# Nanobody edits against a RelE/ParE family toxin

The target was a type II toxin-antitoxin system RelE/ParE family toxin from Archaea.

Target sequence: MNYEVHLSSNAYSFLKRLEKGYRTRIIGKLEMLSREPYMKDVKKIAGRKESLFRVRVGPYRILYEVLEEKKVILVIKIDKRSRVYR

Starting nanobody, numbered sequentially along the chain: QVQLVESGGGLVQAGGSLRLSCVVSGSIPFYLRLGWYRQAPGKQRELVAAIGAGARISYVDSVKGRFTISKDNAKKTVYLQMNSLKPEDTADYFCNLRGLSIRGESVWGQGTQVTVSS

Predicted starting complex, target first:
Amino acid sequence: MNYEVHLSSNAYSFLKRLEKGYRTRIIGKLEMLSREPYMKDVKKIAGRKESLFRVRVGPYRILYEVLEEKKVILVIKIDKRSRVYR
Amino acid sequence: QVQLVESGGGLVQAGGSLRLSCVVSGSIPFYLRLGWYRQAPGKQRELVAAIGAGARISYVDSVKGRFTISKDNAKKTVYLQMNSLKPEDTADYFCNLRGLSIRGESVWGQGTQVTVSS
């Protein structure tokens, strides 16, 4: 089962600015998540109402939500680990 | 907007080979996958082969070892080399781009018919 992957405006803009090498790696990770949104290298963020997760790609973090009813992954933010929560 | 145009279909004897091409043109978005689907009469459209953004390749089991998907980035073209064709491979073959955008769009070509005679 494949999930649709939707980007927030912030995440989309970040991808556009990103250096090609890391952009390719991040999009590749999103493609993997579209098949397995609960891969073992993701981390669930506690204290949230929805299923909120984080995964690493080099120095970057992808913060995403899984909307199970619609089979959608909503990518909330992509940034370096020191800035992803700002 | 992105457009996909397939070519290379036709009539071929069982055991024969065909190479399908899909030219990708226009404003190409970020995308998760490019691939080939097929639809036989009276059946649902099924995945045949795909190349993911991370270069991961996948095939449906029935074509493994016989079909090869590849991509030429300079020509913006995706290929499906089909060897050892069987009558069961008879179908309309469609190219698909699975977009990665705020809207999560999927784009389809018009299809190219492959008919494998016994």

All structures and binding outcomes were computational predictions, not measurements.

## CDR1 and the target helices

Against the target, F30S+R98N made for a far worse predicted binder than the starting design, which remained the reference. In the reference, binder F30 lay against target Y12, L15, K16, R23 and I27, while R98 in CDR3 formed a salt bridge with target E4. The mutant had no reliable pose. Losing the aromatic ring, the charge pair or both could have been responsible.

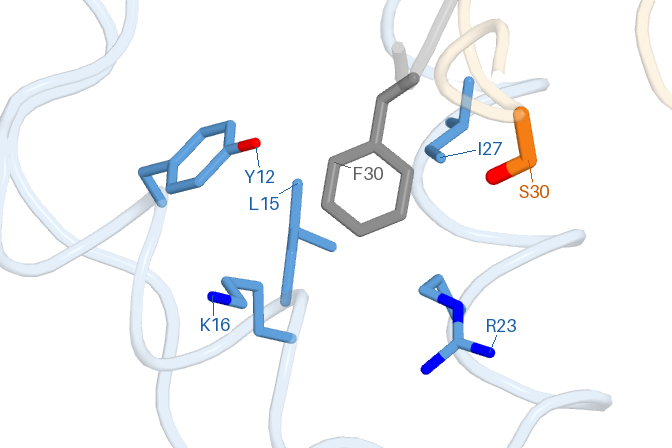
F30S near target Y12, L15, K16, R23 and I27, with the mutant laid onto the earlier pose (old side chain gray, new orange, target residues blue). Here and below, any dashes link polar atoms that lie close in one sampled model; only those that persist from model to model count as bonds in the text.

In the F30L+A53V variant, the predicted interaction was roughly preserved, and the reference stood. Binder L30 still met target Y12, L15 and K16 and added a backbone hydrogen bond to Y12, but fell short of R23 and I27. In CDR2, V53 touched target I27 as alanine had. A smaller hydrophobic side chain seemed tolerable at position 30.

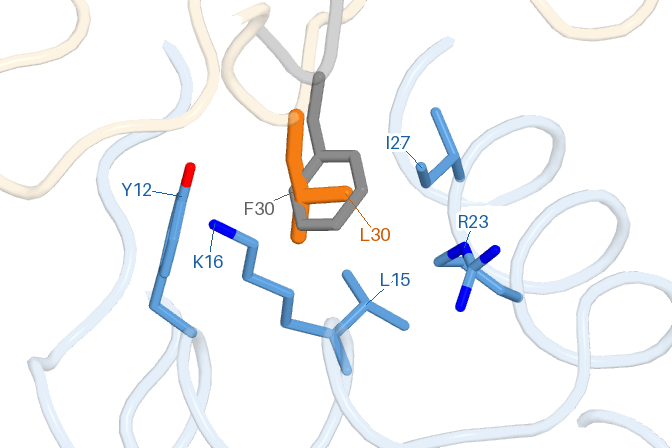
F30L beside target Y12, L15, K16, R23 and I27.

## CDR2 and CDR3 around the helices and strand

The modelled interface for P29D+G54D+S101G+I102P was better than that of the reference, and all four edits were carried forward. Binder D29 formed a salt bridge with target K16, where proline had made no lasting contact. G54 had only grazed target G28, whereas D54 rested against G28, E31 and M32 and paired with R35, despite the nearby negative charge of E31. G101 and P102 touched the target lightly, like their predecessors. The new charge pairs were a plausible source of the gain, though neither was isolated.

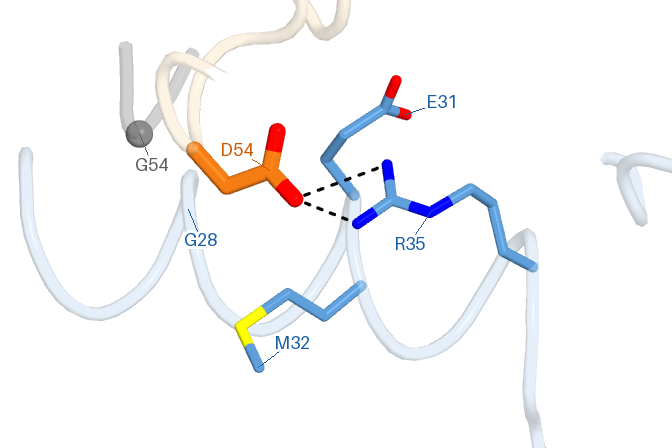
G54D beside target G28, E31, M32 and R35.

Binding was modelled for R103I+G104Q, which helped, and this mutant became the reference. Neither original residue had held a steady contact. Binder Q104 now lay against target E4 and hydrogen-bonded to the backbone of V5, while I103 brushed H6. Binder G101 also gained a backbone-to-backbone hydrogen bond with target L7, suggesting that CDR3 had settled along the target strand.

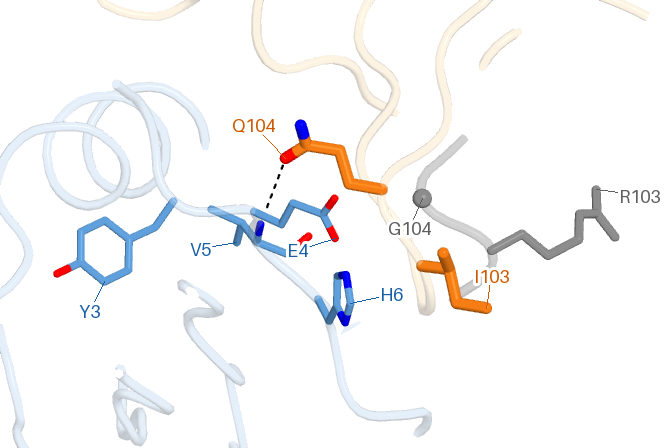
G104Q and R103I beside target Y3, E4, V5 and H6.

R98K+G99I made for a better predicted binder and became the reference in turn. Neither position held a steady target contact before or after, as binder R98 had already lost its salt bridge. Elsewhere, binder P102 gained a backbone-to-backbone hydrogen bond with target L7, and D29 lost contact with target Y12. The edits may have acted indirectly, by shaping CDR3.

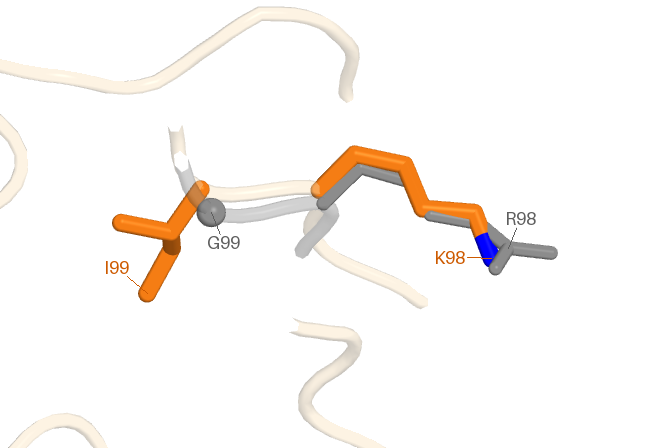
R98K and G99I, with no target residue close enough to be drawn.

## The helical face and its charged edge

In the F30L+I57T variant, the computed interaction was essentially unchanged, so neither edit was kept. Binder L30 retained target Y12, L15, K16 and R23 but missed I27, and position 57 made no steady contact with either side chain. Binder A53 also lost target I27, while D29 bonded to Y12 and K16, possibly offsetting the lost packing.

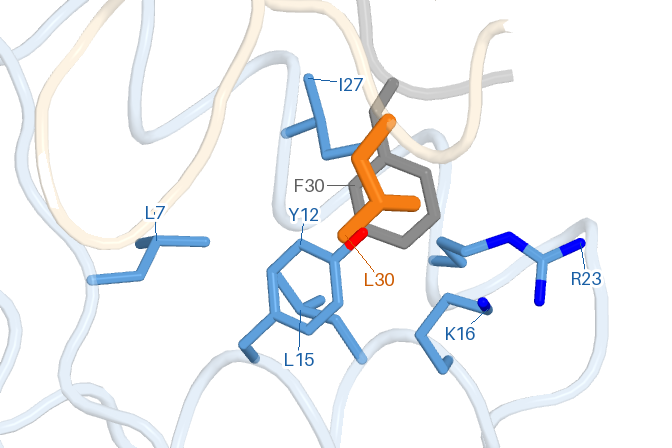
F30L beside target L7, Y12, L15, K16, R23 and I27.

The predicted interface for L32S+R33S+R56K+G101V was far worse than that of the reference, with no dependable pose. Binder L32 had packed against target L30 and E31, and R33 had made a salt bridge with E31 and a hydrogen bond to S34. Serines would probably be too short to replace these contacts. However, R56 had also touched target R35, and G101 had bonded to L7, so the cause could not be narrowed down.

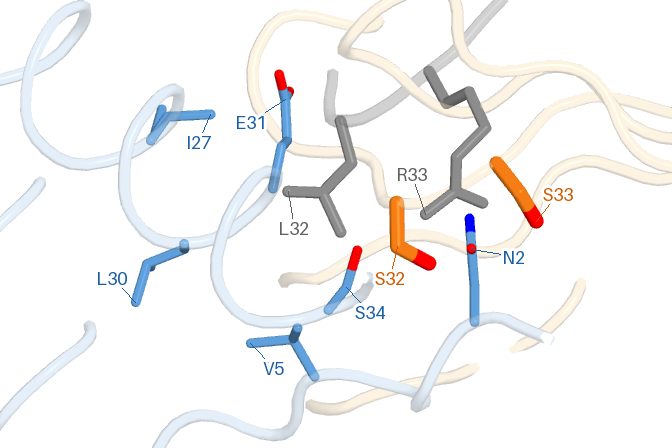
L32S and R33S near target N2, V5, I27, L30, E31 and S34.

Binding was modelled for F30L+A53V on the current reference, where the pair neither helped nor hurt appreciably and was not kept. Binder L30 again gave up target R23 and I27, while V53 reached T24 as well as I27. Binder D29 gained bonds to target Y12 and K16. Contacts seemed to be redistributed across the helices without a net benefit.

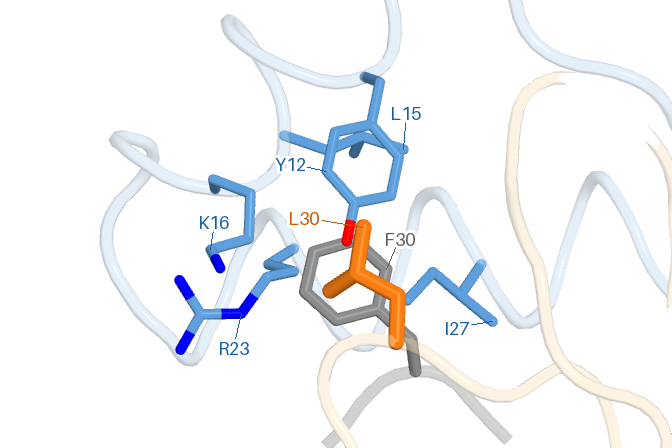
F30L beside target Y12, L15, K16, R23 and I27.

## CDR2 and the middle of CDR3

Against the target, D54E+G101R made for a far worse predicted binder. Binder E54 lay against target T24 and R25, away from the G28, E31, M32 and R35 site of D54. R101 only skimmed the target and lacked glycine's backbone bond to L7. The binder appeared to have shifted, and either the longer acid or the bulky arginine could have displaced it.

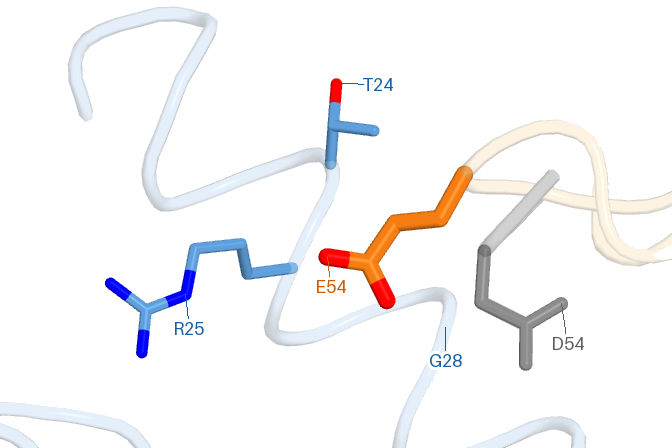
D54E near target T24, R25 and G28, with the old binder laid onto the new pose.

In the G52A+R56M+L100F+P102E variant, the predicted interaction was greatly weakened, and no trustworthy pose emerged. In the reference, binder L100 fitted against target V5, L7 and I27, while P102 bonded to the L7 backbone and lay against Y12. Phenylalanine may have crowded this hydrophobic patch, and glutamate would lack proline's rigidity. The edits at G52, near target E31, and R56, against target R35, may also have contributed.

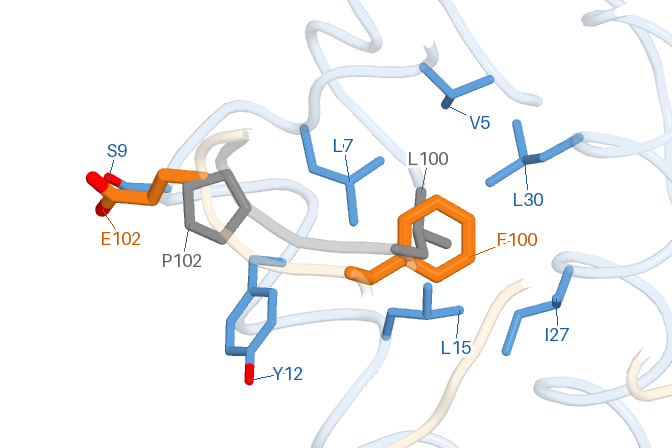
L100F and P102E near target V5, L7, S9, Y12, L15, I27 and L30.

The computed interface for L32V+D54E+P102V+I103T was far worse than that of the reference. Binder V32 kept target E31 but lost L30, and V102 lacked proline's backbone bond to L7, while T103 still met H6. E54 again sat by target T24 and R25, without the R35 salt bridge. This recurrence suggested that aspartate's shorter reach suited the site, although D54E was never tested alone.

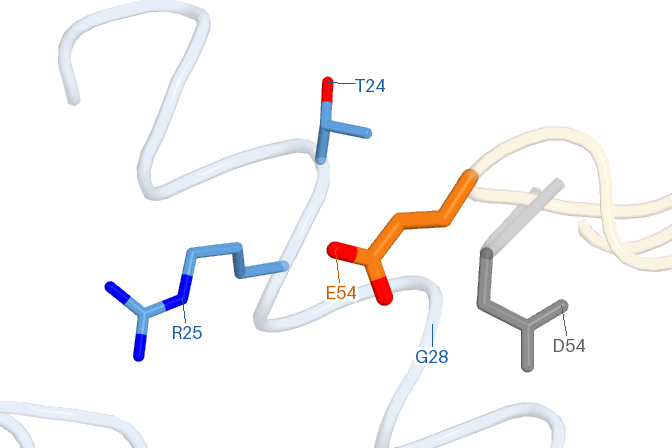
D54E near target T24, R25 and G28, with the old binder laid onto the new pose.

Binding was modelled for G52E+G101Q, which hurt it severely. Binder G52 had just grazed target E31, and E52 brought a like charge close to that residue. Binder R33 lost its salt bridge with E31, and Q101 held no steady contact in place of the L7 backbone bond. Charge repulsion and a disturbed CDR3 were both plausible causes.

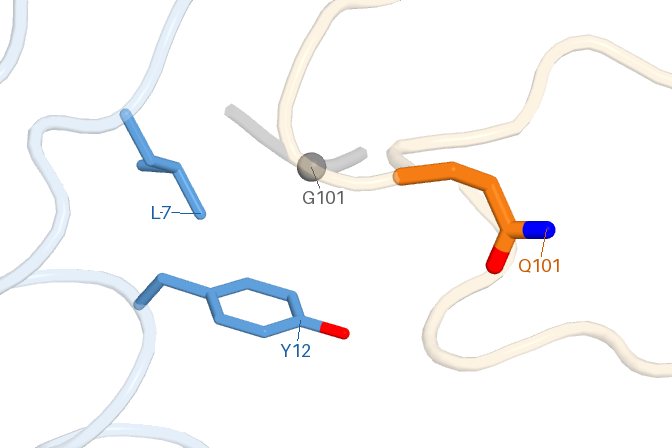
G101Q beside target L7 and Y12.

## The hydrophobic patch and neighboring backbone

F30S+L100D made for a far worse predicted binder, with no convincing pose. Binder F30 and L100 had together covered target V5, L7, Y12, L15 and I27. Small polar replacements would leave much of that surface uncovered, and burying an aspartate there would probably be costly.

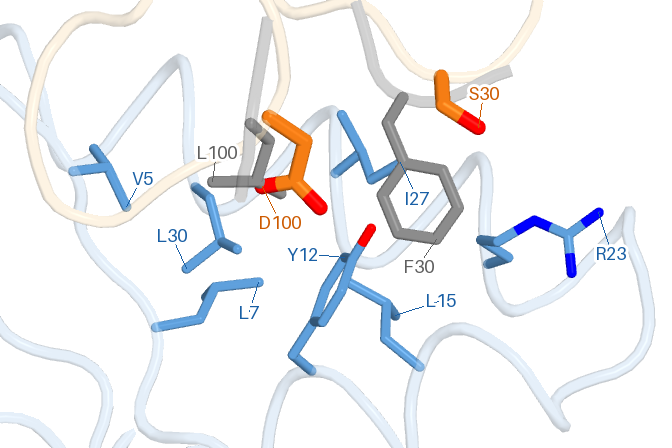
L100D and F30S near target V5, L7, Y12, L15, R23, I27 and L30, with the mutant laid onto the earlier pose.

In the L100M+G101K variant, the modelled interaction was much weakened. Binder M100 stayed on the hydrophobic patch, keeping target L7 and I27 and exchanging V5 for L30. K101 only brushed target L7 and Y12 and lost the backbone bond. Given the other mutants at position 101, lysine was the stronger suspect, but methionine could not be cleared.

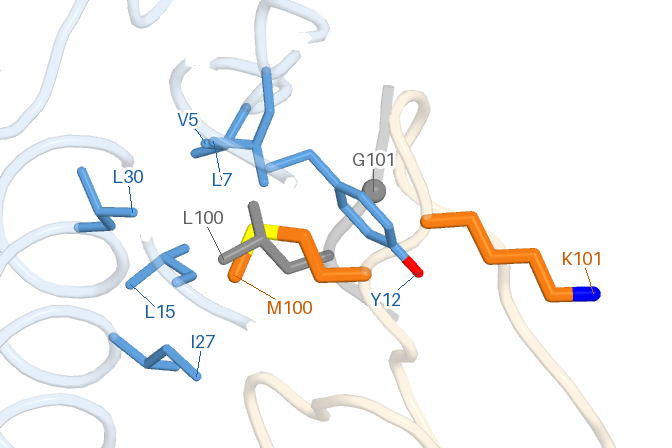
L100M and G101K beside target V5, L7, Y12, L15, I27 and L30.

The predicted interface for F30V+Y31I was far worse than that of the reference. Binder V30 retained only target I27, losing Y12, L15, K16 and R23, while I31 touched I27 as lightly as tyrosine had. Valine was probably too short to span the patch that phenylalanine, and to a lesser extent leucine, had covered.

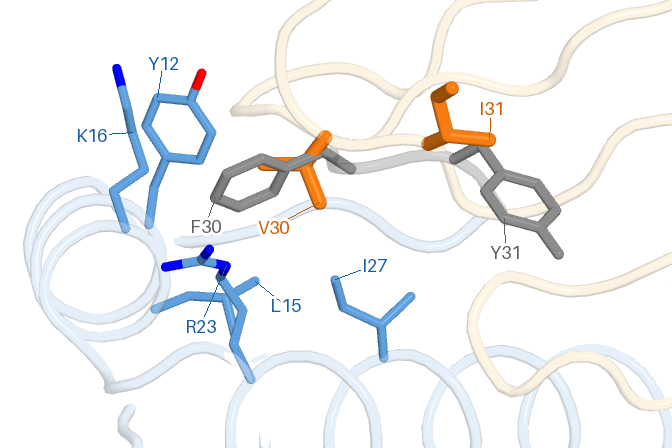
F30V beside target Y12, L15, K16, R23 and I27.

Binding was modelled for L32Y+G101E, which hurt it greatly. Binder Y32 kept target E31, lost L30, and gained packing and a hydrogen bond to the backbone at V5. E101 lost the L7 backbone bond and only grazed Y12, while binder D54 drew away from target E31 and M32. Tyrosine's new contacts apparently did not make up for these losses.

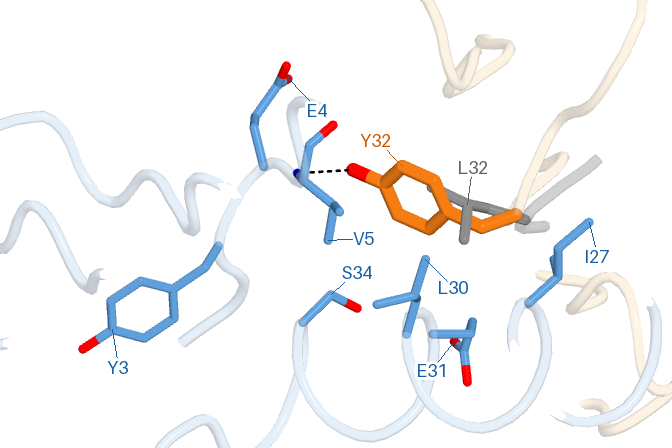
L32Y beside target Y3, E4, V5, I27, L30, E31 and S34.

## What the target wanted

The best design carried P29D+G54D+R98K+G99I+S101G+I102P+R103I+G104Q. It had a confidently modelled interface and was predicted to bind far better than the start.

Final sequence: QVQLVESGGGLVQAGGSLRLSCVVSGSIDFYLRLGWYRQAPGKQRELVAAIGADARISYVDSVKGRFTISKDNAKKTVYLQMNSLKPEDTADYFCNLKILGPIQESVWGQGTQVTVSS

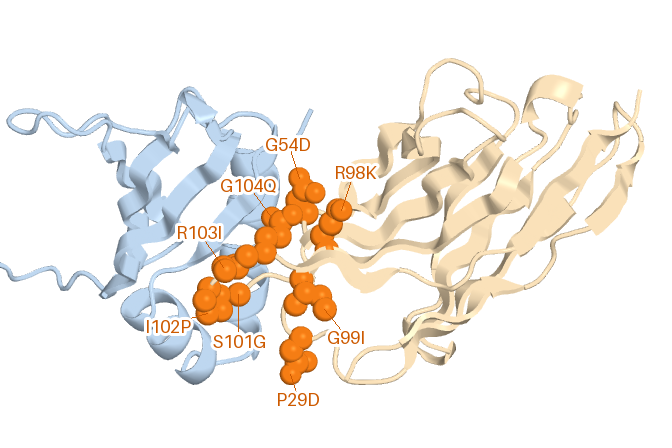
The final complex, with the target pale blue, the binder pale orange and side chains that differ from the start as orange spheres.

The predictions favored hydrophobic coverage of the target's helices and adjoining strand: phenylalanine or leucine at binder position 30, leucine at 32 and 100, and alanine or valine at 53. At the charged edge, they favored binder R33 against target E31 and S34, and the short acid D54 against R35. D29 could pair with target K16, but that contact came and went.

Along the strand, they favored binder G101 and P102, whose backbones bonded to target L7, with I103 against H6 and Q104 reaching E4 and V5. K98 and I99 accompanied a gain without steady contacts of their own.

The changes to avoid were serine or valine at binder position 30, aspartate at 100, glutamate at 52 or 54, and replacement of G101 or P102 in this CDR3. Each appeared only alongside other edits, so these warnings remained inferences from recurring outcomes and modelled contacts.